Substitutions in an antibody Fv modeled against the exodeoxyribonuclease 7 small subunit

The starting design was a 225-residue antibody Fv that could not be placed with confidence on its target, the exodeoxyribonuclease 7 small subunit from the Terrabacteria group. All structures and outcomes were computed rather than measured, so every statement about binding is a prediction from a modeled interface.

Target sequence: MDLSDLTDLTFEQALAELRQIVTLLESGNGELDEHLARYERGVLLARYCTNLLDRAELRIRELTPEGEEIDFTGPLDSRS

Starting design: VH: QITLKESGPTLVKPTQTLTLTCTFSGFSLSGLFAVVSWIRQPPGKALEWLASIVPINFKVYNPSLKSRLTVTKDTSKNQVVLTMTNMDPVDTATYYCARGDLGLPDYWGQGTLVTVSS VL: DIQMTQSPSSLSTSVGDRVTITCRASQDIYFFLAWYQQKPGKAPKLLIYDGSRLASGVASRFSGSGSGTDFTFTISSLQPEDVATYFCQQYAGFQFTFGQGTKLEIK

Heavy- and light-chain residues carry the prefixes H: and L:, and unprefixed residues belong to the target. Numbering is sequential along each chain. Each candidate was made from, and compared with, the best design up to that point, termed the parent sequence.

1. Modeling suggested that L:Gly93→His, in CDR-L3, did not appreciably change binding to the target. Neither version had a well-defined binding pose, so no contacts could be assigned to the added imidazole ring. The starting design remained the parent sequence.

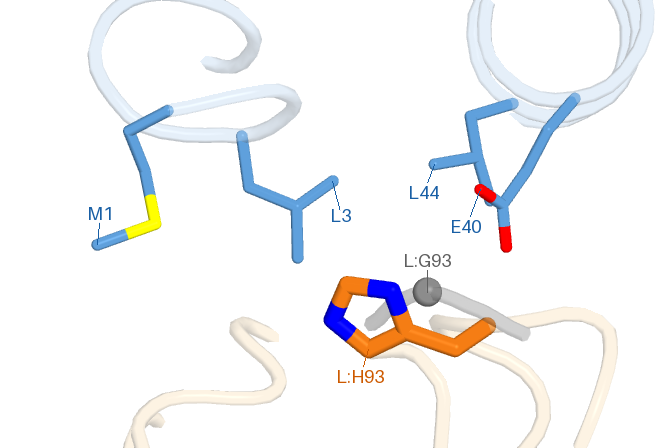
L:Gly93→His, with the old residue in gray, the new side chain in orange and target Met1, Leu3, Glu40 and Leu44 in blue. In every panel, a dashed line is a polar contact in that particular model; the discussion ignores those that don't recur across predictions.

2. The substitution was L:Phe94→Leu, in CDR-L3, and the predicted hold on the target was tighter. The Fv now adopted a defined pose, with the leucine lying against Tyr39 and Glu40 and its backbone hydrogen-bonded to Glu40. A smaller aliphatic side chain may have fitted where the rigid ring could not. This candidate became the parent sequence.

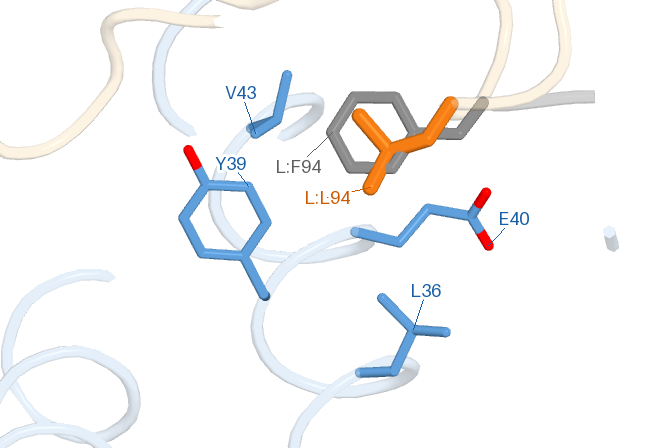
L:Phe94→Leu, with target Leu36, Tyr39, Glu40 and Val43.

3. Pairing H:Phe58→Tyr in CDR-H2 with L:Ala92→Pro in CDR-L3 was predicted to be unfavorable. The phenylalanine had contacted target Leu32, His35 and Leu36, whereas tyrosine kept only Leu36, perhaps because its hydroxyl suited this largely nonpolar patch poorly. Proline rested on Leu3, which alanine had only grazed. L:Arg53 gained a salt bridge to Asp54, but L:Leu94 lost its backbone bond to Glu40. The two effects could not be separated, and neither substitution was kept.

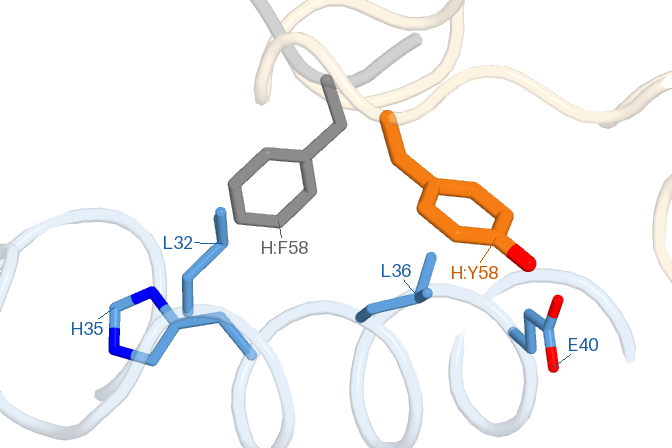
H:Phe58→Tyr, with target Leu32, His35, Leu36 and Glu40.

4. Carrying H:Ile56→Phe, H:Leu102→Glu and L:Leu94→Lys, the modeled complex appeared far less stable than that of the parent sequence, and no reliable pose remained. Previously, H:Ile56 in CDR-H2 had contacted Tyr39, H:Leu102 in CDR-H3 had contacted Ala46 and Arg47, and L:Leu94 had contacted Tyr39 and Glu40. Replacing two interface leucines with charged residues probably incurred a desolvation cost, although no single substitution could be blamed. The candidate was dropped.

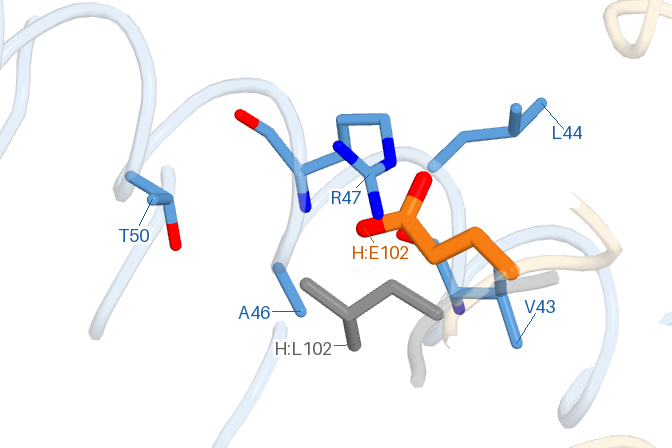
H:Leu102→Glu laid onto the earlier design's pose, with target Val43, Ala46, Arg47 and Thr50.

5. For predicted binding, L:Arg53→Glu in CDR-L2 together with L:Tyr91→Asn in CDR-L3 was detrimental. The arginine had lain against Asp54, and glutamate put a like charge beside that carboxylate. Asparagine exchanged the tyrosine's packing against Arg47 for hydrogen bonds to it. Repulsion, loss of the ring or both may have outweighed the new bonds, and the parent sequence was retained.

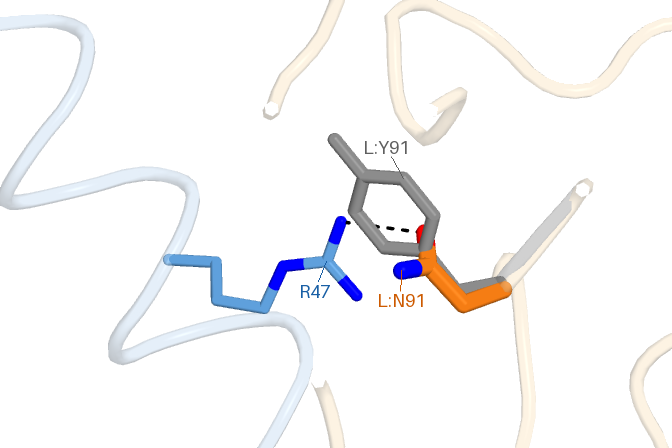
L:Tyr91→Asn, with target Arg47.

6. Modeling suggested that H:Asp101→Glu in CDR-H3 with L:Asp50→Arg in CDR-L2 greatly loosened binding. Both aspartates had engaged Arg47, the first through a backbone hydrogen bond and the second through a salt bridge. The candidate could not be placed reliably and was discarded. Reversing a charge next to Arg47 was a plausible cause, though it was not tested alone.

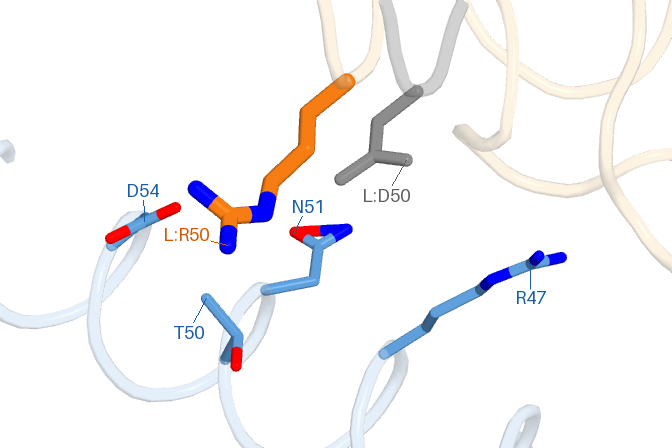
L:Asp50→Arg, with target Arg47, Thr50, Asn51 and Asp54.

7. With L:Gly93→Ser, the computed hold on the target was looser. Glycine had lightly touched Glu40 and Leu44, while serine brushed only Glu40, and the neighboring L:Leu94 lost its backbone bond to that residue. Glycine permits backbone conformations that other residues disfavor, and the loop may have needed one to form this bond. Glycine was retained.

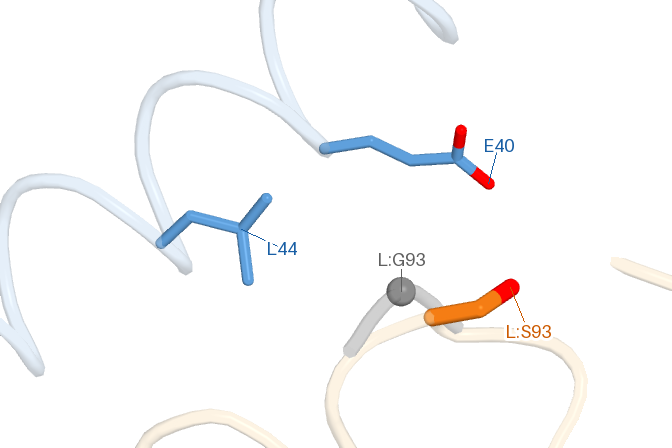
L:Gly93→Ser, with target Glu40 and Leu44.

8. The combination of H:Gly103→Pro in CDR-H3, L:Tyr30→Asn in CDR-L1 and L:Tyr49→Arg in the framework was computed to be unfavorable. Proline firmed up a marginal contact with Val43, and asparagine met Leu3 where tyrosine had met Thr7 and Tyr48. The arginine replaced faint contacts with Arg47 and Asp54 by a presumably repulsive charge near Arg47. H:Phe33 also lost contact with Gly42, and H:Leu102 its backbone bond to Arg47. Individual contributions were unresolved, and none of the three was kept.

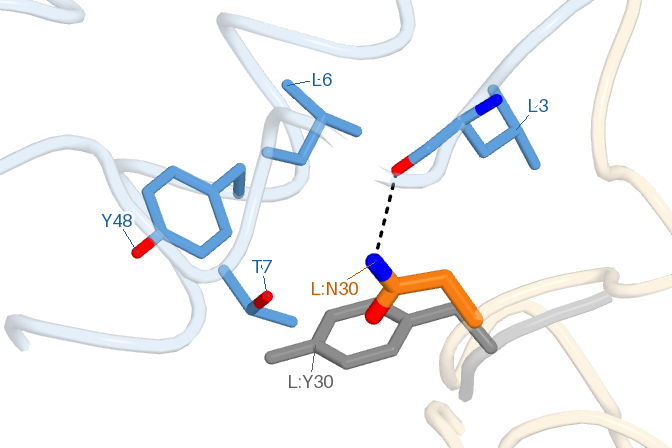
L:Tyr30→Asn, with target Leu3, Leu6, Thr7 and Tyr48.

9. Carrying L:Gly93→Pro, the modeled complex appeared less stable. Proline reached Met1 in place of glycine's light contacts with Glu40 and Leu44. L:Arg53 gained a salt bridge to Asp54 and L:Ala92 a backbone bond to Arg47, but L:Phe32 lost Leu3. As with serine, the bond from L:Leu94 to Glu40 disappeared, supporting the inference that it depended on the adjacent glycine. The parent sequence was unchanged.

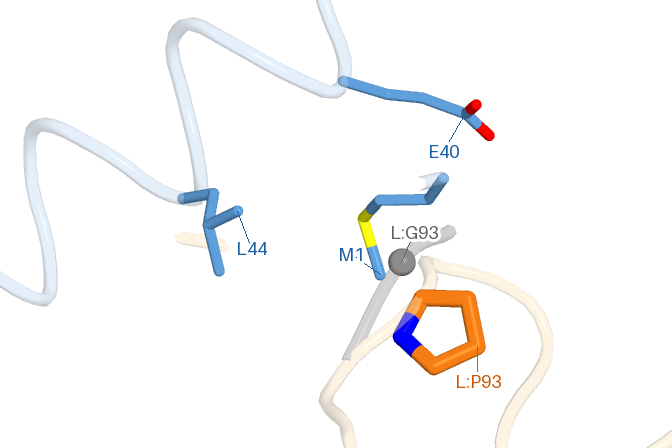
L:Gly93→Pro, with target Met1, Glu40 and Leu44.

10. As far as predicted binding went, the set H:Ile56→Tyr, L:Phe32→Thr and L:Ala92→Val was detrimental. In CDR-L1, the phenylalanine had spanned Leu3, Leu6, Leu44 and Arg47, whereas threonine scarcely reached Leu44. Tyrosine contacted Leu25 and Glu26 instead of Tyr39, and valine stayed as peripheral as alanine. L:Arg53 gained a salt bridge to Asp54, while H:Phe33 lost Gly42. Removal of the broadly packed ring was a likely but unproven cause, and the candidate was set aside.

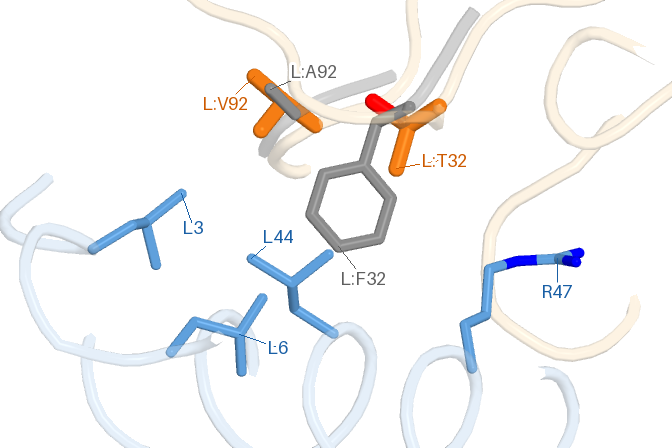
L:Phe32→Thr and L:Ala92→Val, with target Leu3, Leu6, Leu44 and Arg47.

11. The modeled complex suggested that H:Phe58→Met, H:Val60→Ile and L:Tyr30→Thr together tightened binding. Methionine kept the contacts with target Leu32, His35 and Leu36 and added Tyr39. Nearby in CDR-H2, isoleucine settled against Leu36, which valine had hardly reached. Threonine retained Thr7 and exchanged Tyr48 for Leu3. The flexible methionine and longer isoleucine may have followed the nonpolar helix face more closely, but the gain could be credited only to the set. All three entered the parent sequence.

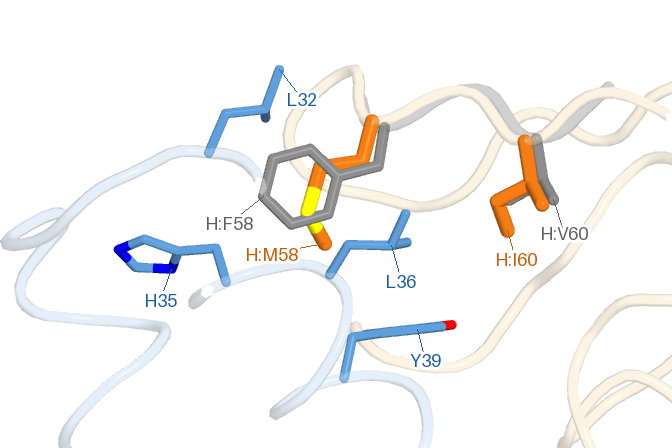
H:Phe58→Met and H:Val60→Ile, with target Leu32, His35, Leu36 and Tyr39.

12. The substitutions were L:Thr30→Gln and L:Gly93→Tyr, and the predicted hold was far looser. Glutamine kept Leu3 and Thr7 and added a hydrogen bond to the Leu3 backbone. Tyrosine also lay against Leu3, while L:Phe32 lost that contact. The bulky replacement for glycine may have strained the loop or displaced L:Phe32, although the contacts did not explain so large a loss. Neither was kept.

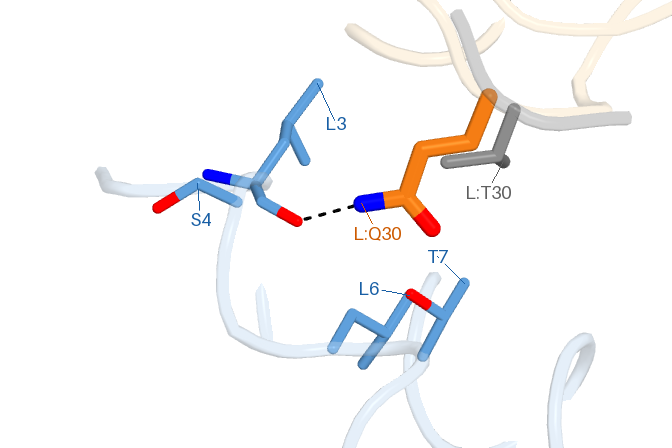
L:Thr30→Gln, with target Leu3, Ser4, Leu6 and Thr7.

13. L:Leu94→Trp was predicted to be strongly unfavorable. Leucine had fitted against Tyr39, Glu40 and Val43 while bonding to Glu40 through its backbone, and with tryptophan no dependable pose was found. The same had been true with the original phenylalanine, suggesting that this site had too little room for an aromatic ring. Leucine was retained.

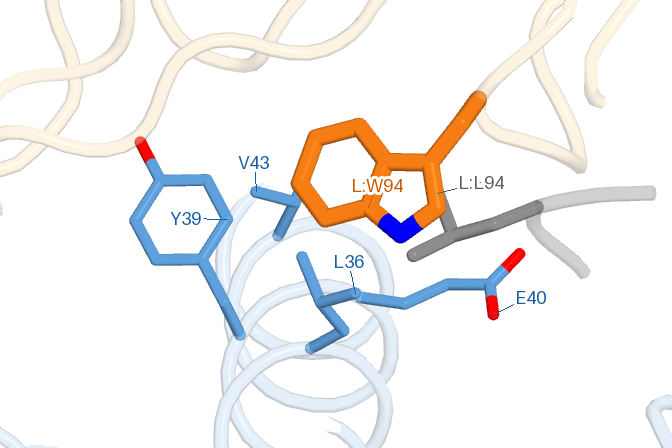
L:Leu94→Trp, with target Leu36, Tyr39, Glu40 and Val43.

14. Carrying H:Leu102→Ile, the modeled complex appeared about as stable as that of the parent sequence. Isoleucine preserved the contacts with Ala46 and Arg47 and added Val43, while H:Asp101 lost its backbone bond to Arg47. Gain and loss may have offset each other at a site that accepted either isomer. The parent sequence kept leucine.

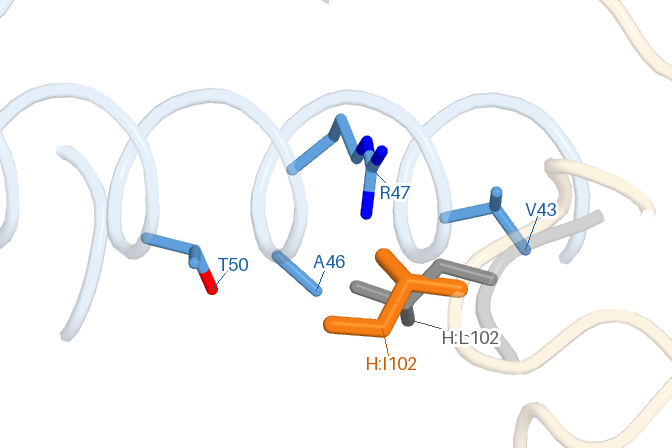
H:Leu102→Ile, with target Val43, Ala46, Arg47 and Thr50.

15. For predicted binding, H:Ile56→Phe alone was beneficial. Isoleucine by now only skimmed Leu25, whereas the larger ring lay against Leu25, Glu26 and Tyr39, probably filling unused space. L:Tyr91 gained a backbone bond to Arg47 as H:Asp101 lost one. The result suggested that the loss in candidate 4 had come from the accompanying charged substitutions, although the parent sequence had since changed. Phenylalanine was carried forward.

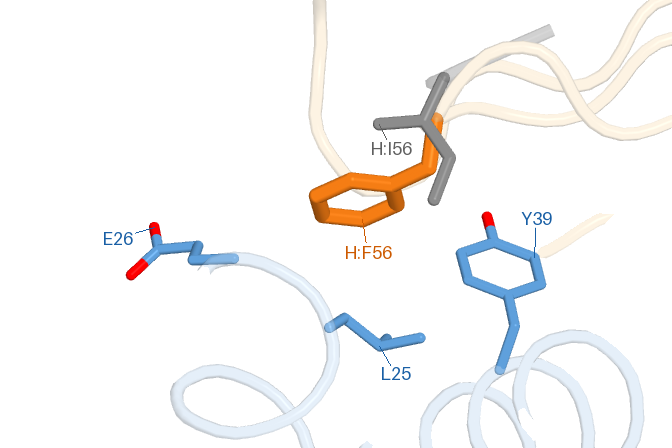
H:Ile56→Phe, with target Leu25, Glu26 and Tyr39.

16. The modeled complex suggested that H:Lys59→Arg in CDR-H2, L:Phe31→Leu in CDR-L1 and L:Tyr91→Asp together loosened binding greatly. Arginine lost the lysine's slight contact with Leu36, and leucine only grazed Asn51 where phenylalanine had covered Tyr48 and Asn51. Aspartate kept the backbone bond to Arg47 but traded ring packing for a salt bridge, and L:Asp50 also bridged to Arg47. H:Leu102 lost its backbone bond to Arg47, and L:Leu94 its contact with Val43. The added charge pairs apparently could not repay these losses, and the candidate was dropped.

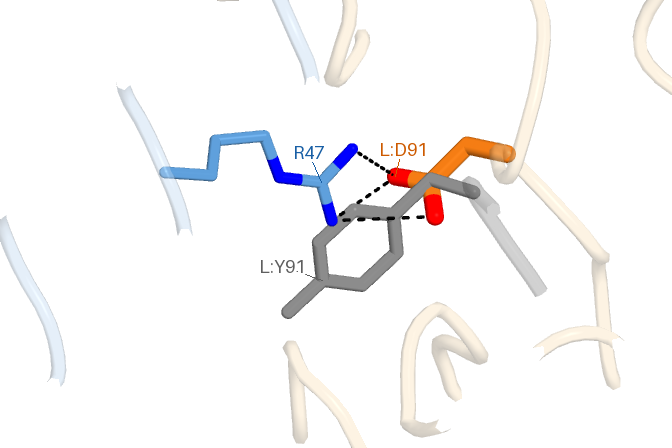
L:Tyr91→Asp, with target Arg47.

17. With H:Gly31→Thr and H:Ala34→Met, both in CDR-H1, the computed hold was tighter. Neither original residue had touched the target consistently, nor did threonine, and methionine only brushed Tyr39. A backbone bond to Tyr39 passed from H:Leu32 to H:Phe33, and one to Arg47 from L:Tyr91 to H:Asp101. Direct contacts did not explain the gain, which may have reflected a shift in loop conformation. Both substitutions were adopted.

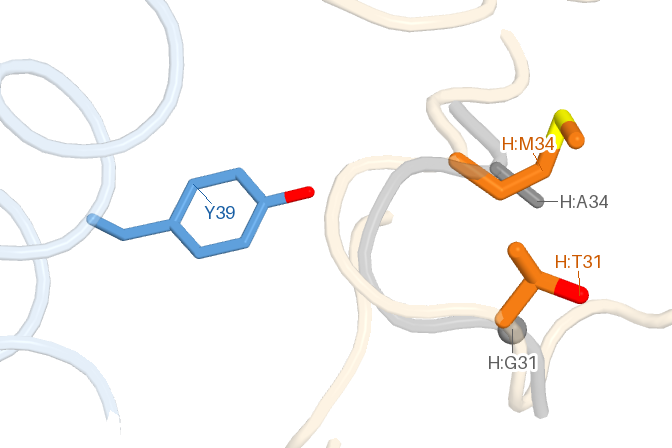
H:Ala34→Met and H:Gly31→Thr, with target Tyr39.

18. L:Phe31→Asp was predicted to be strongly unfavorable. Aspartate gave up the ring's packing against Tyr48 and Asn51 for a hydrogen bond to Asn51 and a salt bridge with Arg55. A backbone bond to Arg47 moved from H:Asp101 to L:Tyr91, and L:Asp50 no longer sat close to Asp54. These electrostatic gains seemed to be worth much less than the aromatic contact, consistent with candidate 16. Phenylalanine was retained.

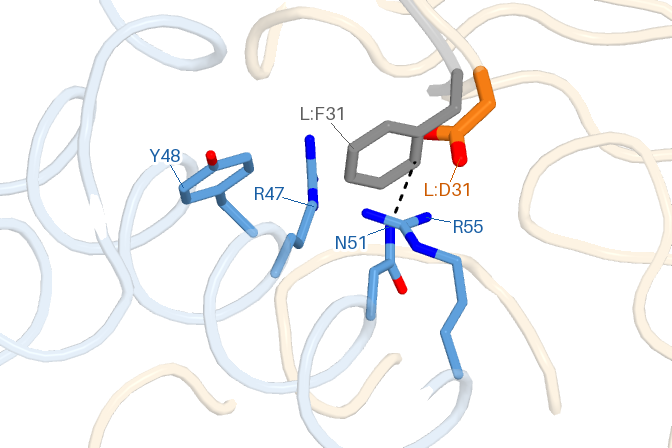
L:Phe31→Asp, with target Arg47, Tyr48, Asn51 and Arg55.

Candidate 17 was the best design overall, combining H:Gly31→Thr, H:Ala34→Met, H:Ile56→Phe, H:Phe58→Met, H:Val60→Ile, L:Tyr30→Thr and L:Phe94→Leu. It was predicted to bind far better than the starting design, with moderate confidence in the modeled interface.

Final design: VH: QITLKESGPTLVKPTQTLTLTCTFSGFSLSTLFMVVSWIRQPPGKALEWLASIVPFNMKIYNPSLKSRLTVTKDTSKNQVVLTMTNMDPVDTATYYCARGDLGLPDYWGQGTLVTVSS VL: DIQMTQSPSSLSTSVGDRVTITCRASQDITFFLAWYQQKPGKAPKLLIYDGSRLASGVASRFSGSGSGTDFTFTISSLQPEDVATYFCQQYAGLQFTFGQGTKLEIK

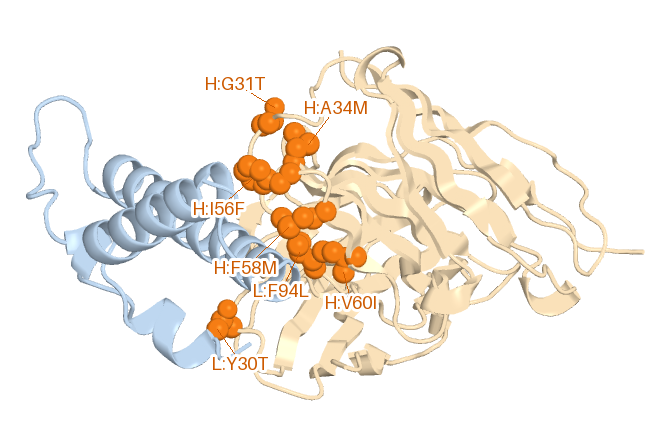
The whole final complex, with the target in pale blue, the binder in pale orange and side chains that differ from the start as orange spheres.

On this helical target, the predictions favored nonpolar side chains sized to each site. Around Leu25 and the Leu32–Tyr39 stretch, they favored an aromatic ring at H:56 and, as part of a joint change, methionine at H:58 and isoleucine at H:60. H:Phe33, which was never varied, covered Leu18 and the helix face from Tyr39 to Ala46. Medium-sized aliphatic residues suited L:94 (leucine) and H:102 (leucine or isoleucine), and glycine at L:93 appeared to support the backbone bond to Glu40. Aromatic rings were favored at L:31, against Tyr48 and Asn51, and less certainly at L:32 and L:91, which both contacted Arg47. That arginine also received backbone bonds from H:Asp101 and H:Leu102.

The predictions disfavored aromatic bulk at L:94 and, once a pose was established, every tested replacement of L:Gly93. Combined substitutions further argued against charges at L:94 or H:102, positive charge near Arg47 and additional negative charge near Asp54. They consistently favored keeping a well-packed ring over exchanging it for hydrogen bonds or salt bridges.